# Tuning a nanobody against a UPF0033 domain protein

The target is a UPF0033 domain-containing protein from Candidatus Lokiarchaeota.

Target sequence: MSIENLLHYKNMVIRKIDIKGQLCPLTFVYTKLALEELNKDDLLEVELDFLPAIKNIPENCKRQGLAELVEVRELNKNRDIYELVLKKL

Starting nanobody, numbered sequentially rather than by an antibody scheme: QVQLVESGGGSVQAGGSLRLSCVASGDTRRFNAMGWFRQAPGKEREGVAALRVYATPKYYADSVKGRFTVSLDNAKNTVYLQMNSLKPEDTALYYCAAQKFRREDDDDSDDPIYWGQGTQVTVSA

The predicted pose of the binder on its target:
């Protein structure tokens, strides 16, 4: 891929889902459904407030070869809302 | 809006080194790719080095491979170009460029390529 083509790469997409209020296993189910609609190297932002899912979602994504965790963002000062950034494999 | 500001240009003798920096400000989320271009007098602008923000591979023009290194500091929203073993033919105006991911819900993907104003690099024999 040329450097010029890299900067004109307009087909890559970022999607956001909000799963605050959801618990396992629905946190992963909704994440998987969203990832299945994306193409390789697209990003999914997942907003959540069930803290065990911060580890559980990436572990399940890795186990299934579905996505790679690339960033975790803390969205509020109370440390109870997070955003995972997942790259579709 | 996104603003890109380059720095670190200057004059150096052949064989020397310079480190260019490009600081992104404004709405800096969702960058997909960032990189460096250059344009010498009388020549077309050419790509020098680039990377994707969330991937490992880095891309270089053949003329700079092994001499230049592109890198990203996520904490500072800054992309760097380390230029070693500089040659007079590296003399050019160096531009930083960035492109974002397209939001899925935006059917009219008008996310432009963002460009800095450039920083001059002059390499004397």

Every structure and binding outcome here is predicted, and none is measured.

## Round 1

What do F101Y and P112Q, both in the binder's CDR3 loop, do to the starting design?

Result: Computed binding is about unchanged, so the starting design stays. Tyr101 lies against target Met12, Val13, Ile14 and Leu43 as phenylalanine does, suggesting that either ring suits this hydrophobic patch. Neither residue at binder position 112 makes lasting contact.

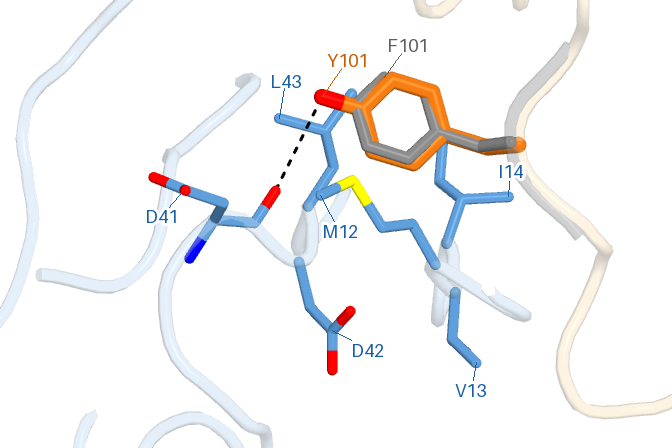
F101Y beside target Met12, Val13, Ile14 and Leu43, with the old side chain gray, the new one orange and the target blue. The close-ups each come from a single predicted structure, whose polar contacts are dashed; some don't hold up in repeat predictions, and the text doesn't count them.

## Round 2

How does the binder respond to R29Y in CDR1 with E104D in CDR3?

Result: It is a far poorer predicted binder, and both swaps are dropped. Beforehand, binder Arg29 forms salt bridges with target Glu45 and Glu83, while binder Glu104 pairs with target Arg15. The variant cannot be placed reliably, but removing one charge and shortening the other's reach could disrupt these pairings.

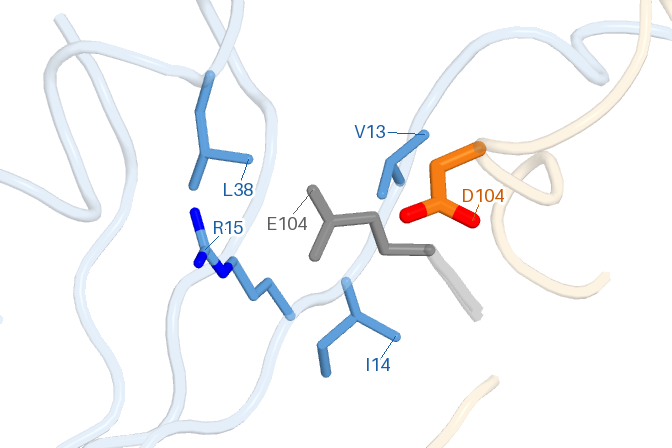
E104D overlaid on the earlier pose, near target Val13, Ile14 and Arg15.

## Round 3

What happens with the single CDR3 swap K100V?

Result: Computed binding goes down sharply, and the starting design remains. Binder Lys100 has no stable target contact, and the variant's placement is uncertain, so contacts do not explain the loss.

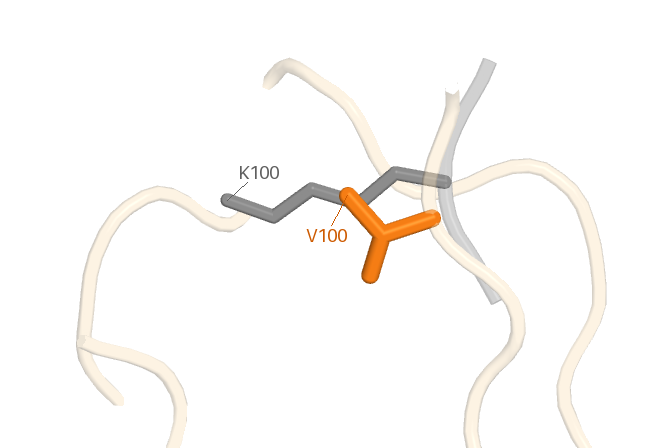
K100V overlaid on the earlier pose, with no target residue close enough to draw.

## Round 4

What if CDR3 gives up one ring and gains another, through F101V and I113Y?

Result: The pair is predicted to be damaging and is discarded. Valine may cover less of the hydrophobic patch than Phe101, or tyrosine may crowd the spot where binder Ile113 meets target Leu7 and His8. With no dependable structure for the variant, both ideas are conjecture.

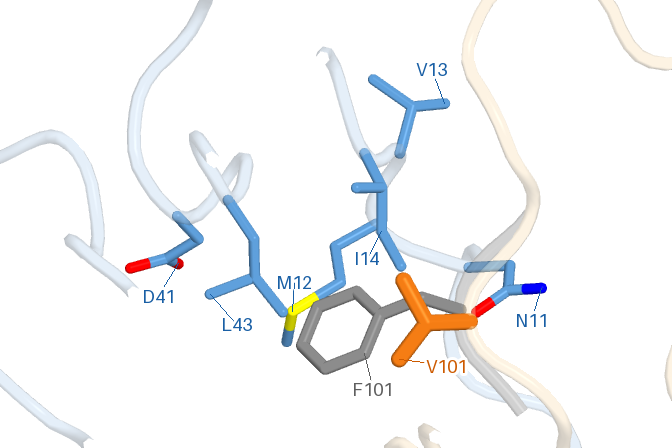
F101V near target Met12, Val13, Ile14 and Leu43.

## Round 5

How do K100V and F101Y fare side by side in CDR3?

Result: Computed binding goes up, making this the best design so far. Tyr101 keeps the ring's hydrophobic contacts, also touches target Asp42, and hydrogen-bonds to the backbone of target Asp41. Val100, like lysine, has no steady partner. Elsewhere, binder Arg29 settles against target Arg73, and binder Tyr54 loses its hydrogen bond to target Glu71.

Neither swap brought a gain in its earlier round, so their effects seem to depend on context, perhaps through loop shape.

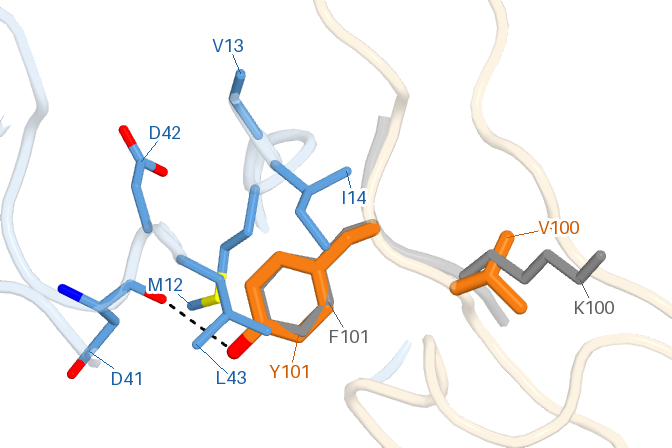
F101Y and K100V near target Met12, Ile14, Asp41, Asp42 and Leu43.

## Round 6

What follows when A97K and D107P are added in CDR3?

Result: This is a better predicted binder, and both swaps are kept. Ala97 only grazes target Leu7, whereas the longer Lys97 rests against it and hydrogen-bonds to its backbone. Position 107 has no lasting contact either way, though proline may stiffen the loop, so the credit cannot be assigned.

Binder Ala33 and Pro112 now reach target Leu7 and Tyr9, respectively. Meanwhile, binder Arg52 loses its salt bridge to target Asp41, and binder Gln99 loses hydrogen bonds to the target backbone.

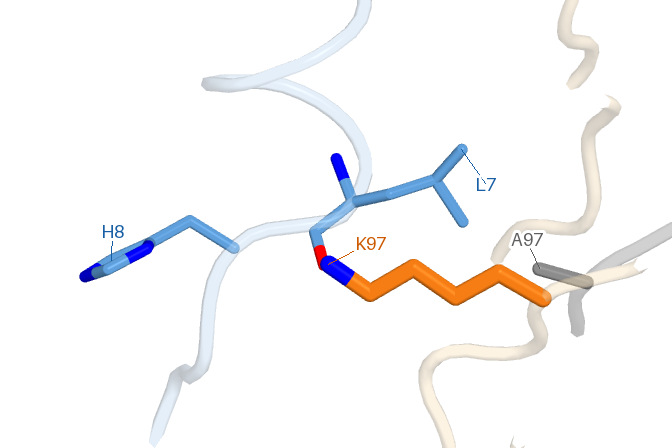
A97K beside target Leu7 and His8.

## Round 7

Where does R29N in CDR1 lead when paired with Y101F in CDR3?

Result: Computed binding falls steeply, so the round 6 design stays. Asparagine shortens the side chain that lies against target Arg73, and phenylalanine lacks the hydroxyl for bonding to target Asp41. The variant has no trustworthy placement, and this round cannot separate the swaps.

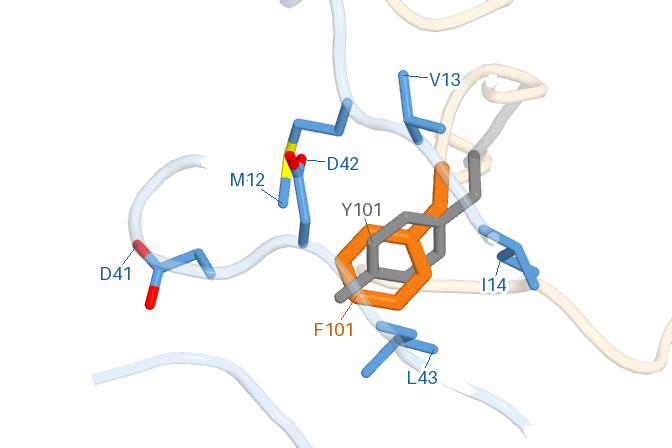
Y101F overlaid on the earlier pose, near target Met12, Ile14, Asp41 and Leu43.

## Round 8

What does P112Q do by itself in the present CDR3?

Result: It is predicted to be advantageous and joins the best design so far. Gln112 keeps proline's contact with target Tyr9 and adds a hydrogen bond to the backbone of target Met12, a plausible source of the gain. In round 1 it had no steady contact, so the intervening swaps may have brought it within reach.

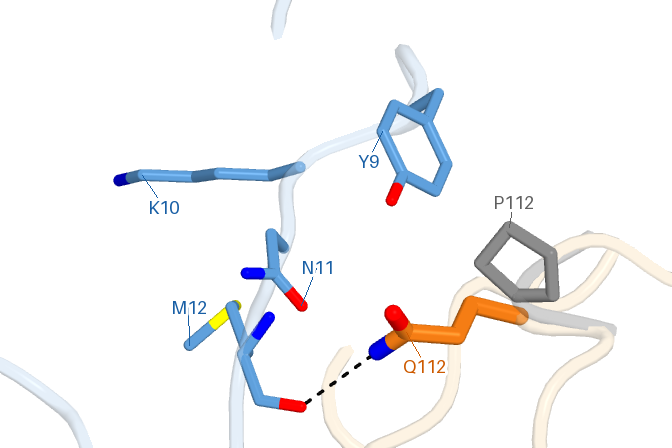
P112Q beside target Tyr9, Lys10, Asn11 and Met12.

## Round 9

What comes of trimming two CDR3 side chains with Y101F and I113V?

Result: The pair is predicted to be tolerated, but brings no gain and is not kept. Phe101 loses its links to target Asp41 and Asp42 yet still covers the hydrophobic patch. Val113 touches target Tyr9 as isoleucine does.

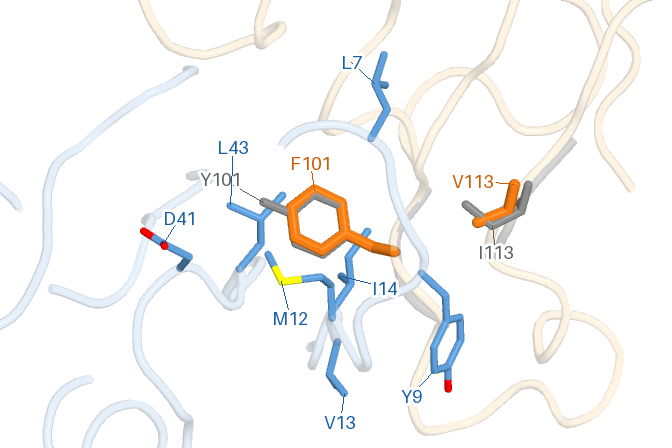
Y101F and I113V near target Tyr9, Met12, Ile14 and Leu43.

## Round 10

How does a more hydrophobic CDR3, with Q99F and R102V, compare?

Result: It makes a much poorer predicted binder and is set aside. Phe99 keeps glutamine's contact with target Leu7 and also reaches Glu4 and Tyr9. Val102 retains the backbone bonds to target Met12 and Ile14 but loses arginine's hydrogen bond to Asn11.

In the binder's framework, Phe37 leaves target Ile3 and Leu7, and Gly47 loses its bond to target Glu4. Despite new contacts from binder Arg52 and Tyr54, a looser hold on this target helix may explain the drop.

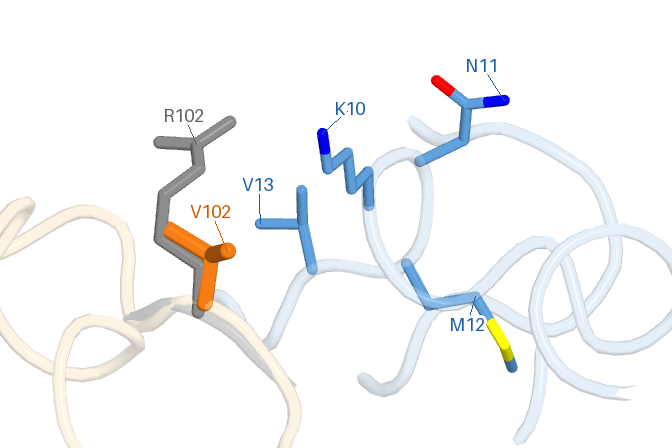
R102V beside target Lys10, Asn11, Met12 and Val13.

## Round 11

What about two methionines, A50M in CDR2 and I113M in CDR3?

Result: Computed binding goes down, and neither is retained. Met50 extends alanine's contact with target Ile3 to Leu6 and Leu7, while binder position 113 shifts from target Tyr9 to Leu7. Among other rearrangements, binder Ala33 loses its contact with target Leu7, and binder Lys97 its hydrogen bond there. Added bulk may be displacing useful interactions.

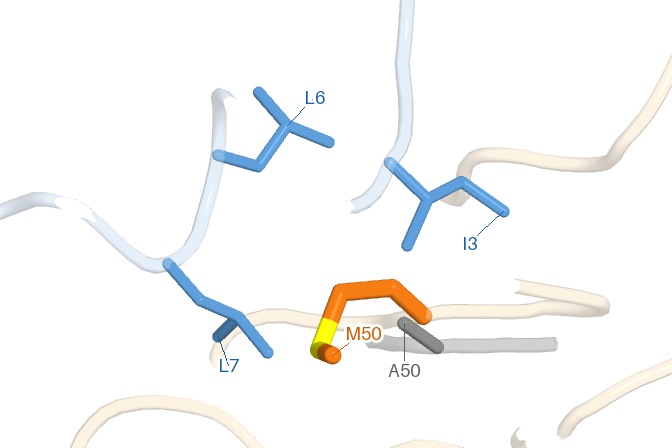
A50M beside target Ile3, Leu6 and Leu7.

## Round 12

What is the effect of Y101F alone in CDR3?

Result: Computed binding holds about level, and Tyr101 stays. Phenylalanine touches the same target residues and loses only the hydrogen bond to target Asp41, so the hydroxyl appears dispensable here. That points toward R29N as the trouble in round 7, although the background differs.

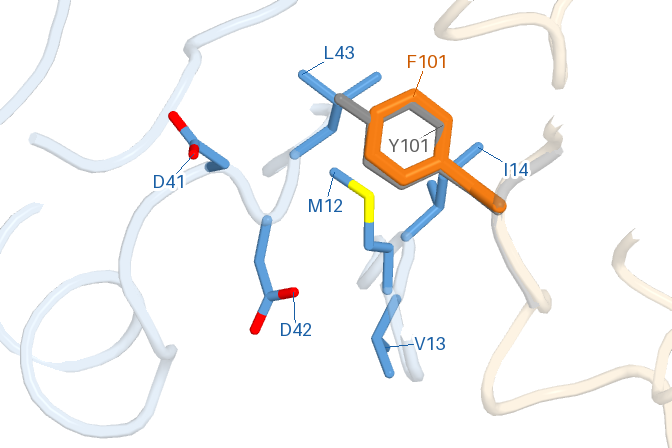
Y101F near target Met12, Ile14, Asp41, Asp42 and Leu43.

## Round 13

How do Y54S in CDR2 and D105Y in CDR3 work together?

Result: They give a better predicted binder, now the best design so far. Ser54 gives up tyrosine's contact with target Val70 and its hydrogen bond to Glu71, and binder position 105 has no steady partner before or after.

Binder Gln99 gains a bond to the backbone of target Leu6 and a contact with Met12, while binder Arg102 meets target Val13. The benefit may therefore be indirect, and neither swap can claim it alone.

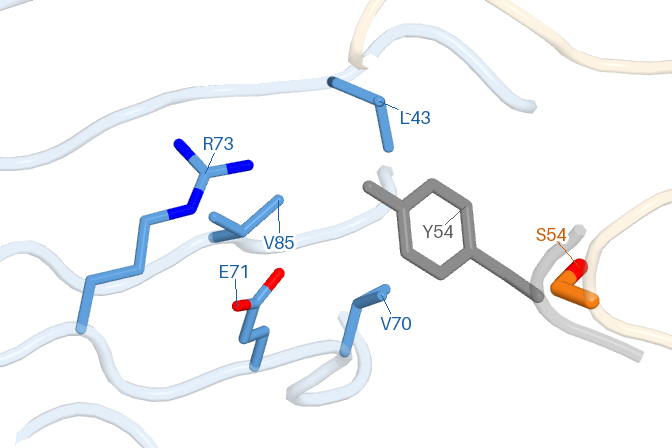
Y54S near target Leu43, Val70 and Glu71.

## Round 14

What happens when Q112P restores the original proline in CDR3?

Result: The swap is predicted to be severely damaging, so Gln112 stays. The variant's binding position is unresolved, but proline has no side-chain amide to bond with the backbone of target Met12. This agrees with round 8.

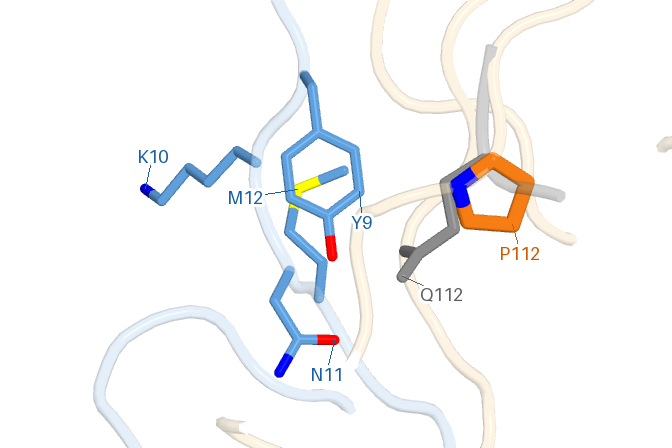
Q112P overlaid on the earlier pose, near target Tyr9 and Met12.

## Round 15

How does CDR3 take to Y101W with R103K?

Result: Computed binding drops a long way, and the pair is rejected. Tryptophan may be too large for the patch under Tyr101. Lysine keeps the charge of Arg103 but may not reproduce its contact with target Ile14 and salt bridge to Glu45. No reliable complex emerges to distinguish these possibilities.

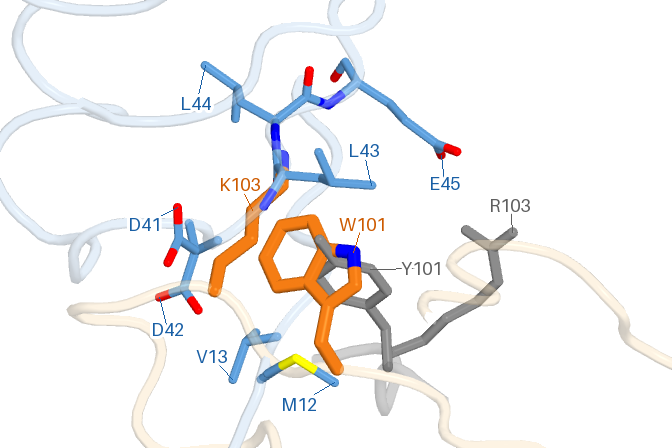
Y101W and R103K overlaid on the earlier pose, near target Met12, Asp41, Leu43 and Glu45.

## Round 16

What do two CDR3 phenylalanines, Y101F and Q112F, bring?

Result: The variant is a far poorer predicted binder and is not adopted. Its placement is uncertain. Since Y101F alone is tolerated in round 12, suspicion falls on Phe112, whose ring cannot replace glutamine's hydrogen bond to target Met12.

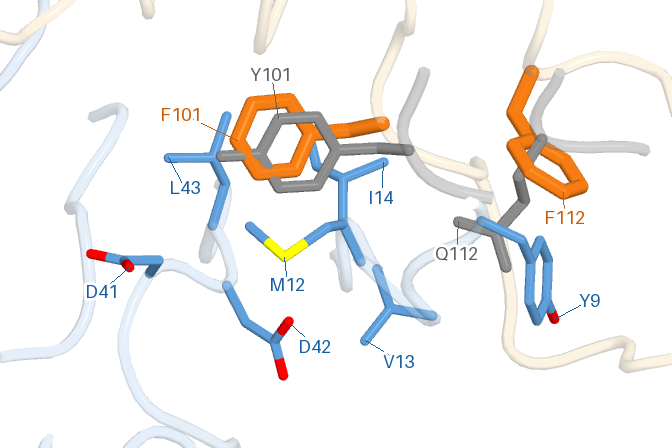
Y101F and Q112F near target Tyr9, Met12, Ile14 and Asp41.

## What the predictions favor

The best design overall comes from round 13 and is a far better predicted binder than the start. It carries Y54S, A97K, K100V, F101Y, D105Y, D107P and P112Q.

Final sequence: QVQLVESGGGSVQAGGSLRLSCVASGDTRRFNAMGWFRQAPGKEREGVAALRVSATPKYYADSVKGRFTVSLDNAKNTVYLQMNSLKPEDTALYYCKAQVYRREYDPDSDDQIYWGQGTQVTVSA

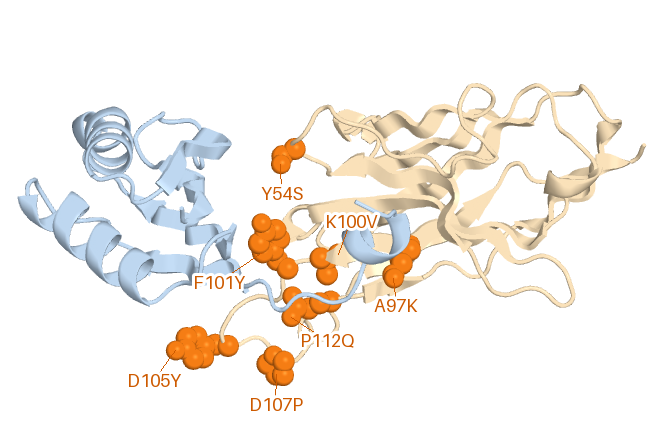
The final complex, with the target pale blue, the binder pale orange and side chains that differ from the start as orange spheres.

The predictions favor a CDR3 that runs along the target's strand, with binder Arg102 and Glu104 making backbone hydrogen bonds to the stretch from target Met12 to Ile14. Binder position 101 suits tyrosine or phenylalanine over the hydrophobic patch, while binder Arg103 and Glu104 complement the charges of target Glu45 and Arg15. Binder Gln112, bonding to the target backbone, has the clearest support from single swaps.

At the target's first helix, the favored design uses binder Phe37 and a small Ala50 for packing, with Lys97 and Gln99 supplying hydrogen bonds. It also keeps Arg29 against target Arg73.

In this loop setting, the predictions argue against proline at binder position 112, and probably phenylalanine too. Paired swaps warn more tentatively against valine or tryptophan at 101, extra bulk at 50, 99 or 113, and replacing the charged residues at 29 and 102 to 104. Val100 is best introduced together with Tyr101, since on its own it sharply lowers computed binding.